# Minibinder design against a DUF2795 domain-containing protein

The target is a DUF2795 domain-containing protein from Nostocaceae.

Target sequence: MSTKSQAGREHQRGPDKGEAYGVAAVTQALAGIDFPASKKEILQQAKGHEEIHWTKDKTIDLRSLLDQTGQDRFESMPELVEAISQRSREEELS

Starting binder: ETRKEAYLKFFRSLFRRVKRRGLSPEMVEAVRKALEEFEEADEDDFEELAEEYDELVLAALEAMR

Predicted complex (target, then binder):
Amino acid sequence: MSTKSQAGREHQRGPDKGEAYGVAAVTQALAGIDFPASKKEILQQAKGHEEIHWTKDKTIDLRSLLDQTGQDRFESMPELVEAISQRSREEELS
Amino acid sequence: ETRKEAYLKFFRSLFRRVKRRGLSPEMVEAVRKALEEFEEADEDDFEELAEEYDELVLAALEAMR
């Protein structure tokens, strides 16, 4: 058995200049998107920015979240933000 | 599109929904006041301000469910 030297677990840090958290992180990742939008369109727009810093302690993988919601079409940015928030609360209860 | 512009676009949509859905006058005023602050904030102040208002945004969305 070879030894593993990977030890990086929590490299969360506070906001750097140019980093956003929460709702602003979502709007930044999807800047320029038009609604209504499908899951595919959302992920295409967010390409390269799929990790969302939801809180200082929590990062959301947008692809995983959209896969888990079962919702394939969003009518507006507020609707998408609501889905993210709702899923985040459900994860805390497990 | 700048990060502030993208957020403002969202926030303006939120405000229109809050008014249209007939949420409480207190909620409508809180969202309106926050939008005014965001429109006046510069890019450096903006990120801290957005964090301070996340609870308000999420509360408004929950109330419109």
């Amino acid at each position: 058995m070879s030894t593993k030297s990977q030890a990086g677990r929590e490299h969360q840090r506070g906001p750097d200049k140019g980093e956003a958290y929460g709702v602003a992180a979502v709007t930044q990742a999807l800047a320029g998107i038009d609604f209504p939008a499908s899951k595919k369109e959302i992920l295409q727009q967010a390409k390269g920015h799929e990790e969302i810093h939801w809180t200082k302690d929590k990062t959301i993988d947008l692809r995983s979240l959209l896969d888990q919601t079962g919702q394939d079409r969003f009518e507006s940015m507020p609707e998408l933000v609501e889905a993210i928030s709702q899923r985040s609360r459900e994860e805390e209860l497990s | 599109e700048t990060r502030k512009e993208a957020y403002l676009k969202f926030f303006r949509s939120l405000f229109r929904r809050v008014k249209r859905r007939g949420l409480s006058p207190e909620m409508v005023e809180a969202v309106r006041k926050a939008l005014e602050e965001f429109e006046e904030a510069d890019e450096d102040d903006f990120e801290e301000l957005a964090e301070e208002y996340d609870e308000l945004v999420l509360a408004a969305l929950e109330a419109m469910r």

Every structure and outcome described here is computed, and none is measured.

## The contact faces of binder helices 1 and 3

Trial 1 makes Glu47Ile, Leu58Phe, Leu61Met and Arg65Leu in the starting binder, the first reference. Glu47 touches target Gly18, Leu58 meets target Trp54, and Leu61 covers target Pro78 and Val81. Arg65 forms a salt bridge with target Glu82 and a hydrogen bond with Gln86.

Computed binding goes down, so the reference stays. Phe58 gains target Val23 and Ser85, but Met61 leaves Pro78, and Leu65 keeps neither polar link. The added hydrophobic contact probably fails to offset those losses.

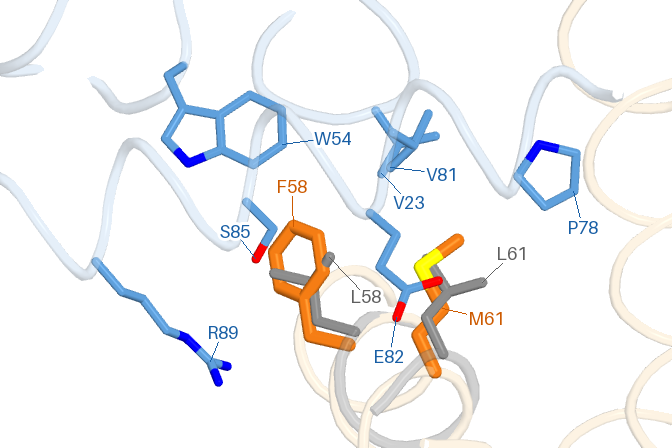
Leu58Phe and Leu61Met near target Val23, Trp54, Pro78 and Val81, with old side chains gray, new ones orange and target residues blue. The close-ups each come from a single predicted structure, whose polar contacts are dashed; the text counts only contacts that most of the models share.

Trial 2 combines Glu1Leu, Asp54Gly and Leu58Lys. Glu1 and Asp54 hydrogen-bond to the target backbone at Gly32 and Val23, respectively, while Leu58 rests against target Trp54. Predicted binding is sharply reduced, with no reliable bound arrangement. Plausibly, glycine removes an anchor and loosens helix 3, while lysine brings charge to a hydrophobic contact.

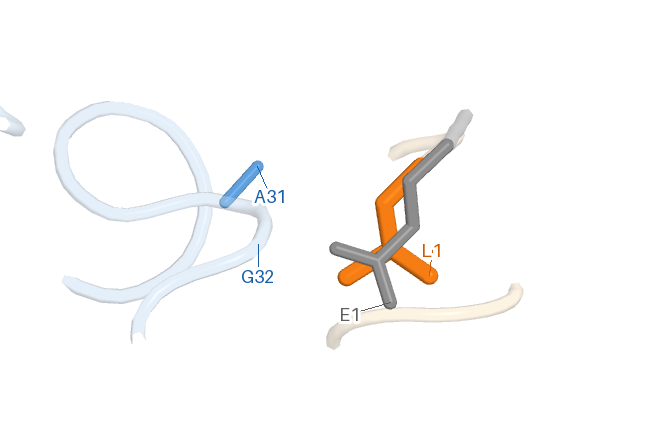
Glu1Leu, overlaid on the reference pose, beside target Ala31 and Gly32.

Trial 3 pairs Phe10Gln with Leu58His. Phe10 sits among target Val23, Thr27, Met77, Pro78 and Val81, and Leu58 adjoins target Trp54. The pair is predicted to be strongly deleterious, and the binder cannot be placed with confidence. Both replacements are more polar, which likely suits these largely hydrophobic surfaces poorly.

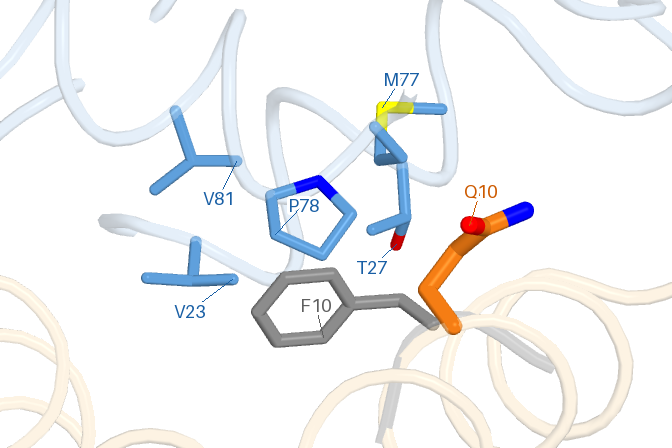
Phe10Gln, overlaid on the reference pose, among target Val23, Thr27, Met77, Pro78 and Val81.

Trial 4 introduces Glu5Arg, Asp44Glu, Glu47Pro and Glu52Lys. Asp44 grazes target Lys17 and Glu47 touches target Gly18; the others make no lasting contact. Predicted binding is reduced. Binder positions 3 and 47 both lose Gly18, although binder Lys9 gains a salt bridge to target Asp34. Proline may disturb helix 3, or the shift toward positive charge may be unfavorable.

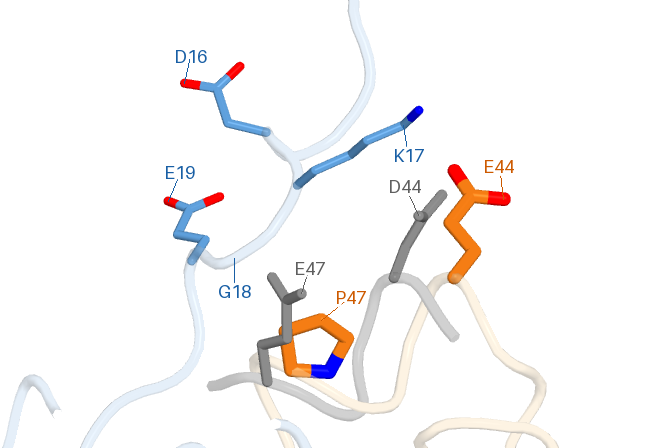
Glu47Pro and Asp44Glu near target Asp16, Lys17, Gly18 and Glu19.

Trial 5 makes Arg3His, Glu51Trp, Leu58Trp and Leu61Met. Arg3 touches target Gly18 and Gln28, while Glu51 meets target Tyr21 and forms a salt bridge with Lys56. The leucines cover target Trp54, Pro78 and Val81.

Computed binding drops steeply. His3 gains hydrogen bonds and the tryptophans reach more target surface, but the binder shifts, and its Ala6 and Phe10 lose target Thr27. The added bulk may push it out of register, and the Lys56 salt bridge is gone too.

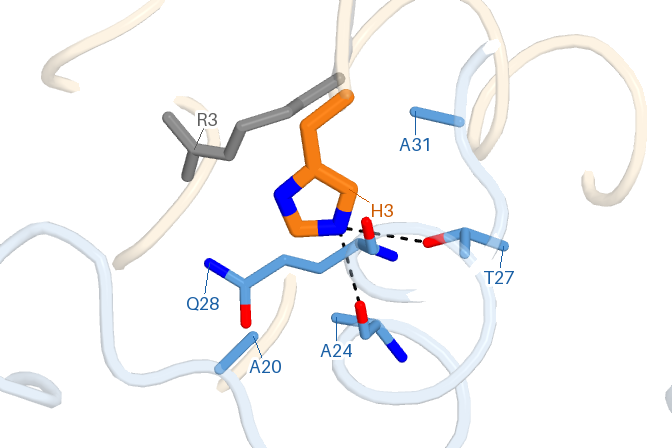
Arg3His near target Ala24, Thr27 and Gln28, with the old binder overlaid on the new pose.

Trial 6 tests Ala6Val, Tyr7Gln and Leu61Ile. Ala6 lies against target Thr27 and Ala31, Tyr7 against target Val23 and Ala24, and Leu61 against target Pro78 and Val81. Predicted binding is greatly reduced. Val6 and Ile61 retain those partners, whereas Gln7 trades its own for a hydrogen bond to Thr27. Lost aromatic packing may matter, as may placing beta-branched residues in helices.

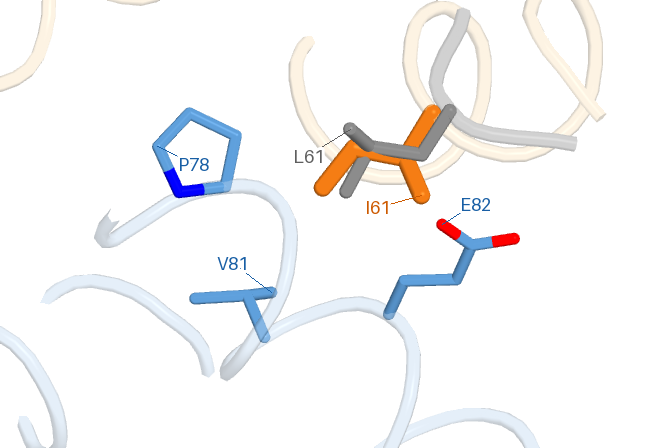
Leu61Ile beside target Pro78, Val81 and Glu82.

## Helix 1 and the binder's N-terminus

Trial 7 makes Arg3Ala and Arg17Glu. Arg3 contacts target Gly18 and Gln28; Arg17 hydrogen-bonds to target Ser76 and leans on Pro78. Predicted binding is essentially unchanged, and the changes are not kept. Ala3 still reaches Gln28, while Glu17 has no stable partner. Neither arginine appears essential.

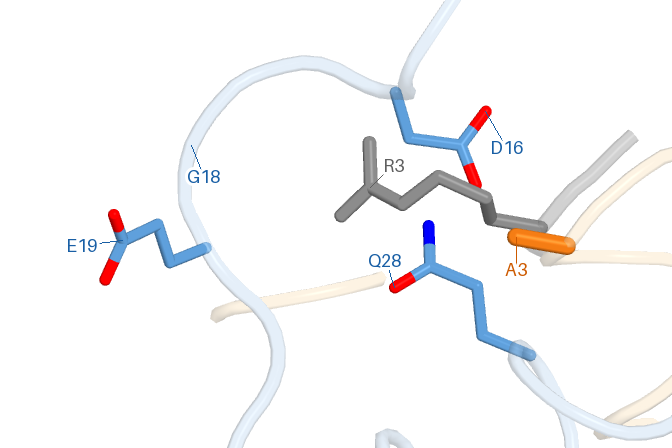
Arg3Ala near target Gly18 and Gln28.

Trial 8 combines Lys9Arg, Phe10Pro, Arg17Ala and Glu47Leu. Lys9 brushes target Ile33, and Phe10 fills the patch around target Val23 and Met77. Arg17 meets target Ser76 and Pro78, and Glu47 meets target Gly18. The set is predicted to be highly deleterious, leaving no dependable pose. Pro10 is the likeliest cause, since it removes the aromatic ring and interrupts the helix's backbone hydrogen bonding.

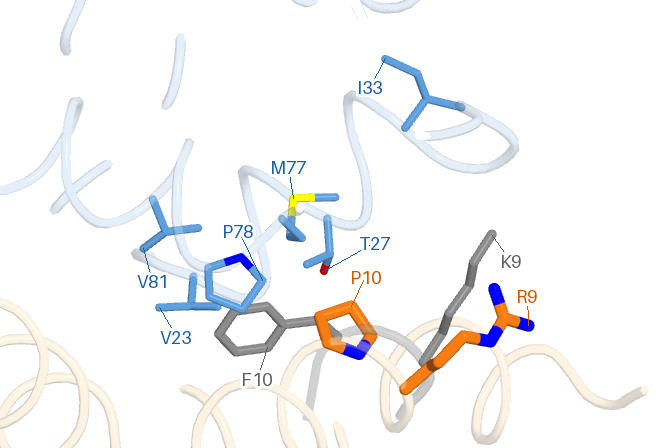
Phe10Pro and Lys9Arg near target Val23, Thr27, Ile33 and Met77.

Trial 9 pairs Glu1Ile with Lys9Met. Glu1 bonds to the backbone of target Gly32, and Lys9 only skims target Ile33. Computed binding falls sharply, and the binder's placement becomes uncertain. These peripheral contacts do not explain so large an effect.

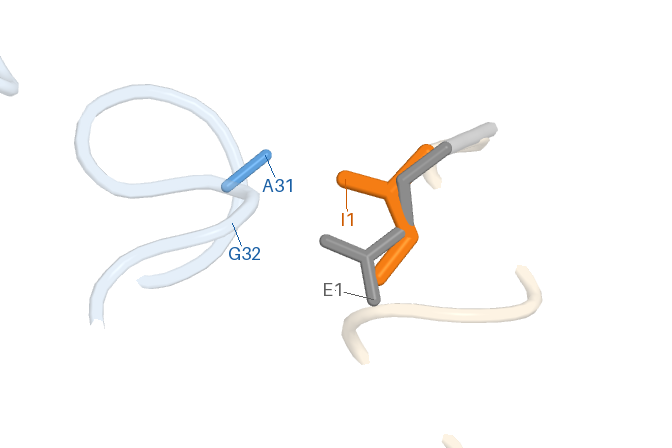
Glu1Ile, overlaid on the reference pose, beside target Ala31 and Gly32.

## Helix 3 opposite target Val23 and Ala24

Trial 10 makes Asp54Phe and Arg65Met. Asp54 hydrogen-bonds to the backbone of target Val23, and Arg65 engages target Glu82 and Gln86. Predicted binding is much reduced, with no convincing complex. Neither hydrophobic replacement can reproduce those polar links, which probably help position helix 3.

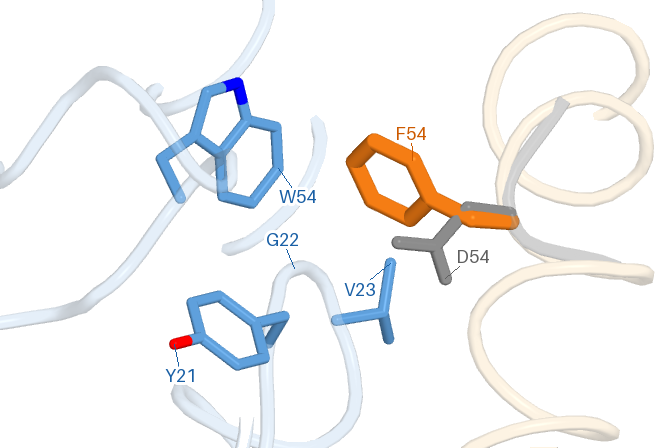
Asp54Phe, overlaid on the reference pose, near target Tyr21, Gly22, Val23 and Trp54.

Trial 11 makes Asp54Glu and Glu62Pro. Asp54 holds the backbone of target Val23, while Glu62 has marginal contact with target Arg89. Computed binding goes up, and this variant becomes the reference.

Glu54 preserves the hydrogen bond, and Pro62 has no steady partner. Binder Met64 now lies against target Pro78, Glu79 and Glu82, although binder Val57 loses Val23 and Arg65 loses its packing against Glu82. The longer acid may fit better, or proline may turn the helix end toward the target; the trial cannot separate these effects.

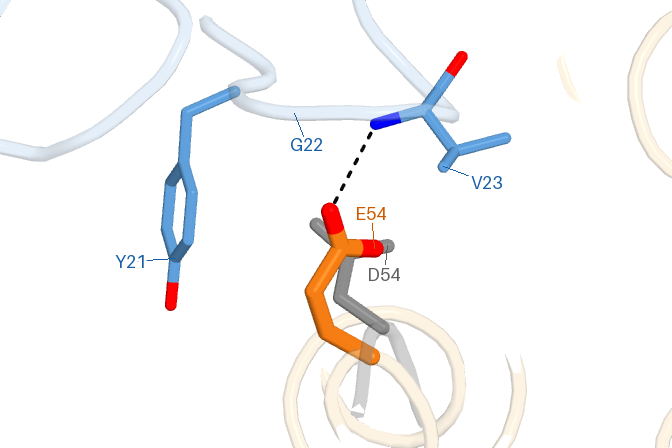
Asp54Glu beside target Tyr21, Gly22 and Val23.

Trial 12 introduces Lys19Arg, Glu40Arg and Ala50Val. Only Ala50 reaches the target, grazing its Ala24. The set is predicted to be beneficial, and all three changes join the reference. Val50 still only grazes Ala24, neither new arginine holds a target contact, and binder Arg65 settles back against target Glu82. The contacts explain little here, so the effect may be indirect.

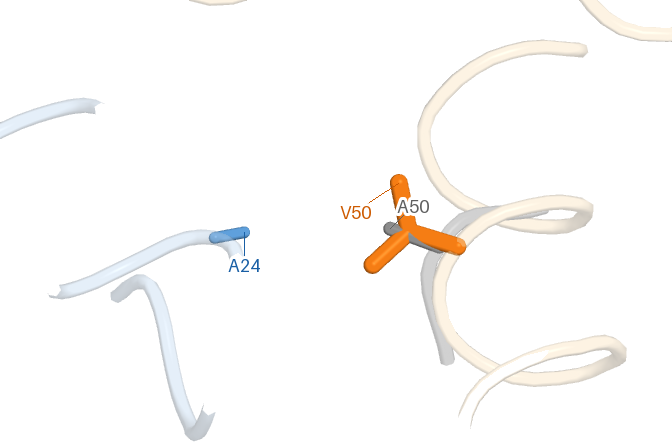
Ala50Val beside target Ala24.

## The surfaces around target Pro78 and Gln28

Trial 13 tests Ser13Asp, Phe15Tyr and Arg17Met. Ser13 touches target Pro78, while Phe15 and Arg17 have no stable target contact in this reference. Computed binding goes down markedly.

The binder shifts, with Asp13 adding target Ser76 and Met17 meeting target Pro78, Glu79 and Glu82. Meanwhile its N-terminal end loses contacts with target Gly32, Gln28 and Thr27. Gains at one end of helix 1 seem to cost the other, though the change responsible is unclear.

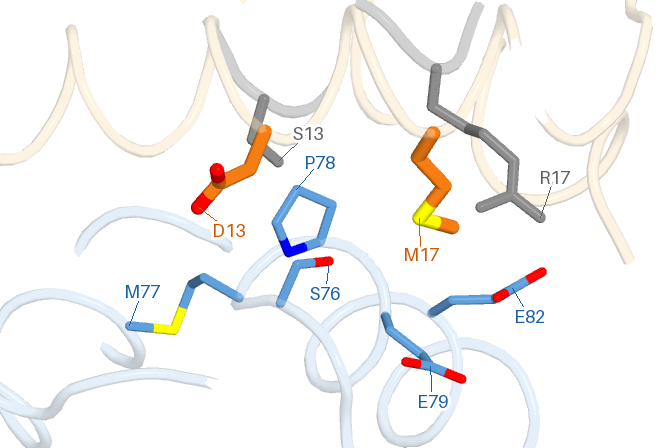
Ser13Asp and Arg17Met near target Ser76, Pro78, Glu79 and Glu82.

Trial 14 combines Thr2Phe, Arg3Gly, Phe38Leu and Glu48Arg. Of these, only Arg3 engages the target, through packing and a hydrogen bond at Gln28. Predicted binding is reduced. Gly3 loses that contact, Phe2 scarcely reaches Gln28, and binder Glu1 releases target Gly32. Glycine may fray the start of helix 1, while Phe38Leu could alter the binder's own packing.

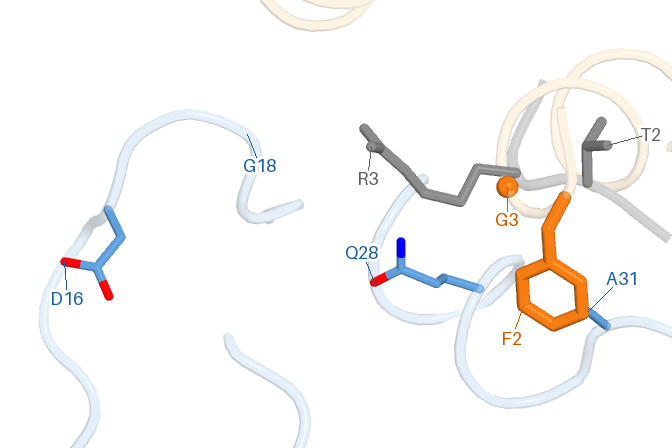
Arg3Gly and Thr2Phe near target Gly18, Gln28 and Ala31.

Trial 15 pairs Leu61Asn with Met64Arg. Leu61 now rests on target Val81 and Glu82, and Met64 on target Pro78, Glu79 and Glu82. The pair is predicted to be severely deleterious, and no trustworthy pose emerges. Despite its glutamates, this target surface seems to favor hydrophobic partners at these positions.

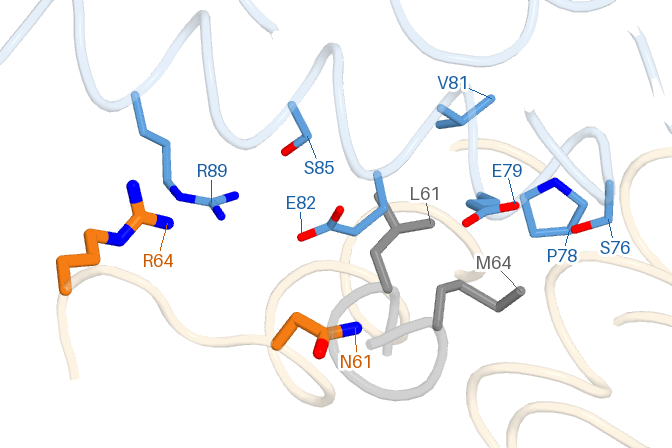
Leu61Asn and Met64Arg, overlaid on the reference pose, near target Pro78, Glu79, Val81 and Glu82.

Trial 16 makes Glu1Val, Tyr7Ser, Ser13Asp and Glu54Leu. Glu1 and Glu54 bond to the target backbone at Gly32 and Val23, Tyr7 covers target Val23 and Ala24, and Ser13 touches target Pro78. Computed binding falls steeply, leaving the pose unresolved. A likely cause is that Val23 loses both its aromatic cover from position 7 and its hydrogen-bond partner.

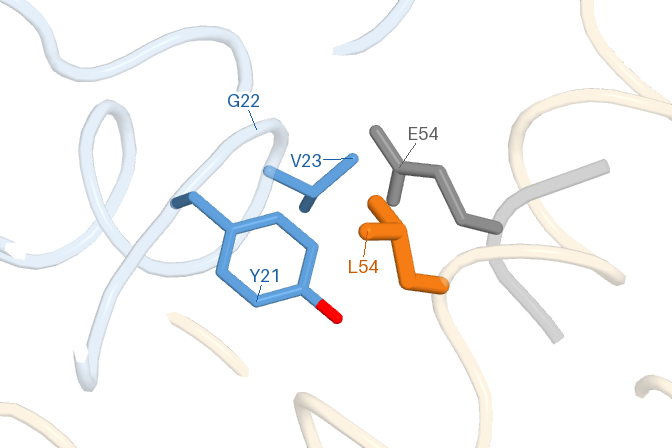
Glu54Leu beside target Tyr21, Gly22 and Val23.

Trial 17 introduces Ala6Glu, Pro62Ile and Met64Ser. Ala6 fits against target Thr27 and Ala31, Pro62 brushes target Glu82, and Met64 spans target Pro78, Glu79 and Glu82. Predicted binding is greatly reduced, with no reliable placement. Glutamate is probably too large and polar for alanine's niche, and serine too short to replace methionine.

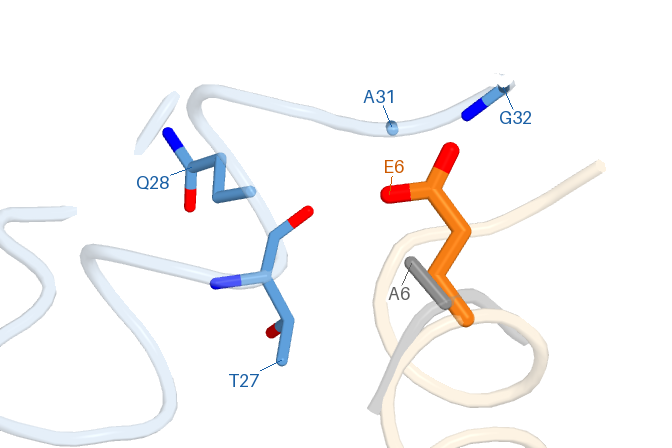
Ala6Glu near target Thr27, Gln28, Ala31 and Gly32.

Trial 18 combines Glu1Pro, Arg3Ala, Ser13Asp and Arg17Met. Glu1 hydrogen-bonds to target Gly32 and Arg3 to target Gln28; Ser13 touches target Pro78, and Arg17 has no steady partner. Predicted binding is improved, making this the reference.

Pro1 nestles against target Ala31 and Gly32, Ala3 keeps Gln28, and Asp13 keeps Pro78, which binder Leu61 also regains. Met17 makes no lasting contact. Compact N-terminal packing may compensate for the lost hydrogen bonds. Since Ser13Asp and Arg17Met also occur in trial 13, the loss there may reflect Phe15Tyr or the different N-terminus.

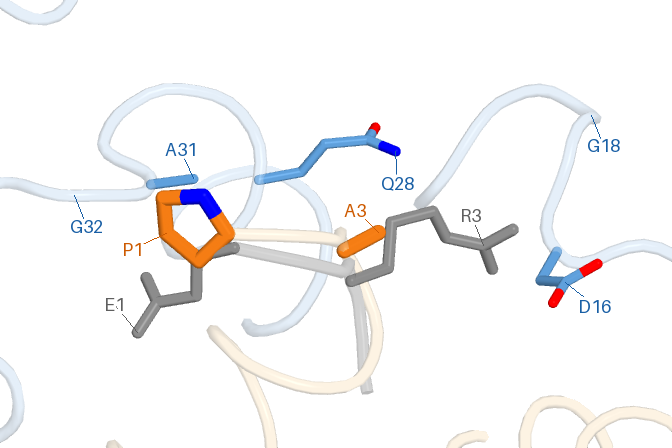
Arg3Ala and Glu1Pro near target Gln28, Ala31 and Gly32.

## The whole interface

The best design comes from trial 18, and its predicted binding is far better than the starting binder's, with a confidently modelled interface. It carries Glu1Pro, Arg3Ala, Ser13Asp, Arg17Met, Lys19Arg, Glu40Arg, Ala50Val, Asp54Glu and Glu62Pro.

Final binder: PTAKEAYLKFFRDLFRMVRRRGLSPEMVEAVRKALEEFERADEDDFEELVEEYEELVLAALPAMR

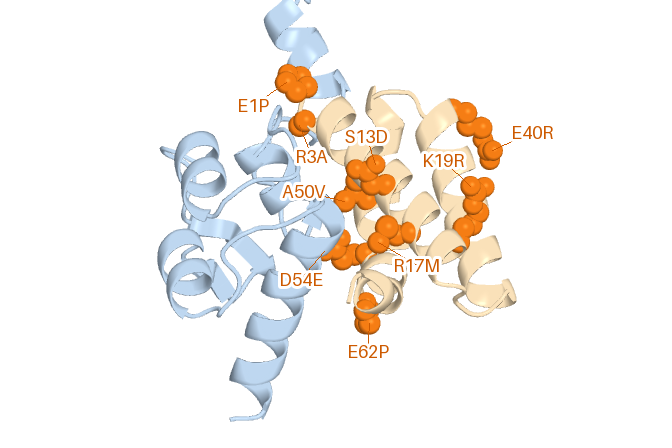
The final complex, with the target pale blue, the binder pale orange and side chains that differ from the start as orange spheres.

The predictions favor a hydrophobic center bordered by polar anchors, although every trial makes several changes, so individual preferences remain inferences. On binder helix 1, they favor aromatic Phe10 between target Val23, Thr27, Met77, Pro78 and Val81, aromatic Tyr7 over target Val23 and Ala24, and small Ala6 against target Thr27 and Ala31. Compact Pro1 and Ala3 suit the edge around target Gln28 to Gly32, while binder positions 13 and 17 allow some variation.

Along helix 3, they favor an acid at binder position 54, glutamate in the best design, to hold the backbone of target Val23. Moderately sized hydrophobic side chains follow, with Leu58 on target Trp54, and Leu61 and Met64 along target Pro78 to Glu82. Binder Arg65 supplies a charged partner for target Glu82 and a hydrogen bond to Gln86.

The predictions disfavor polar replacements at binder positions 7, 10, 58, 61 and 64, extra bulk at 6 or 58, glycine at 3, proline at 10, and hydrophobic replacements at 54 or 65. Every variant with leucine, isoleucine or valine at position 1 also fares poorly. Added contacts are not predicted to help when they come with a shift that pulls helix 1 away from target Thr27.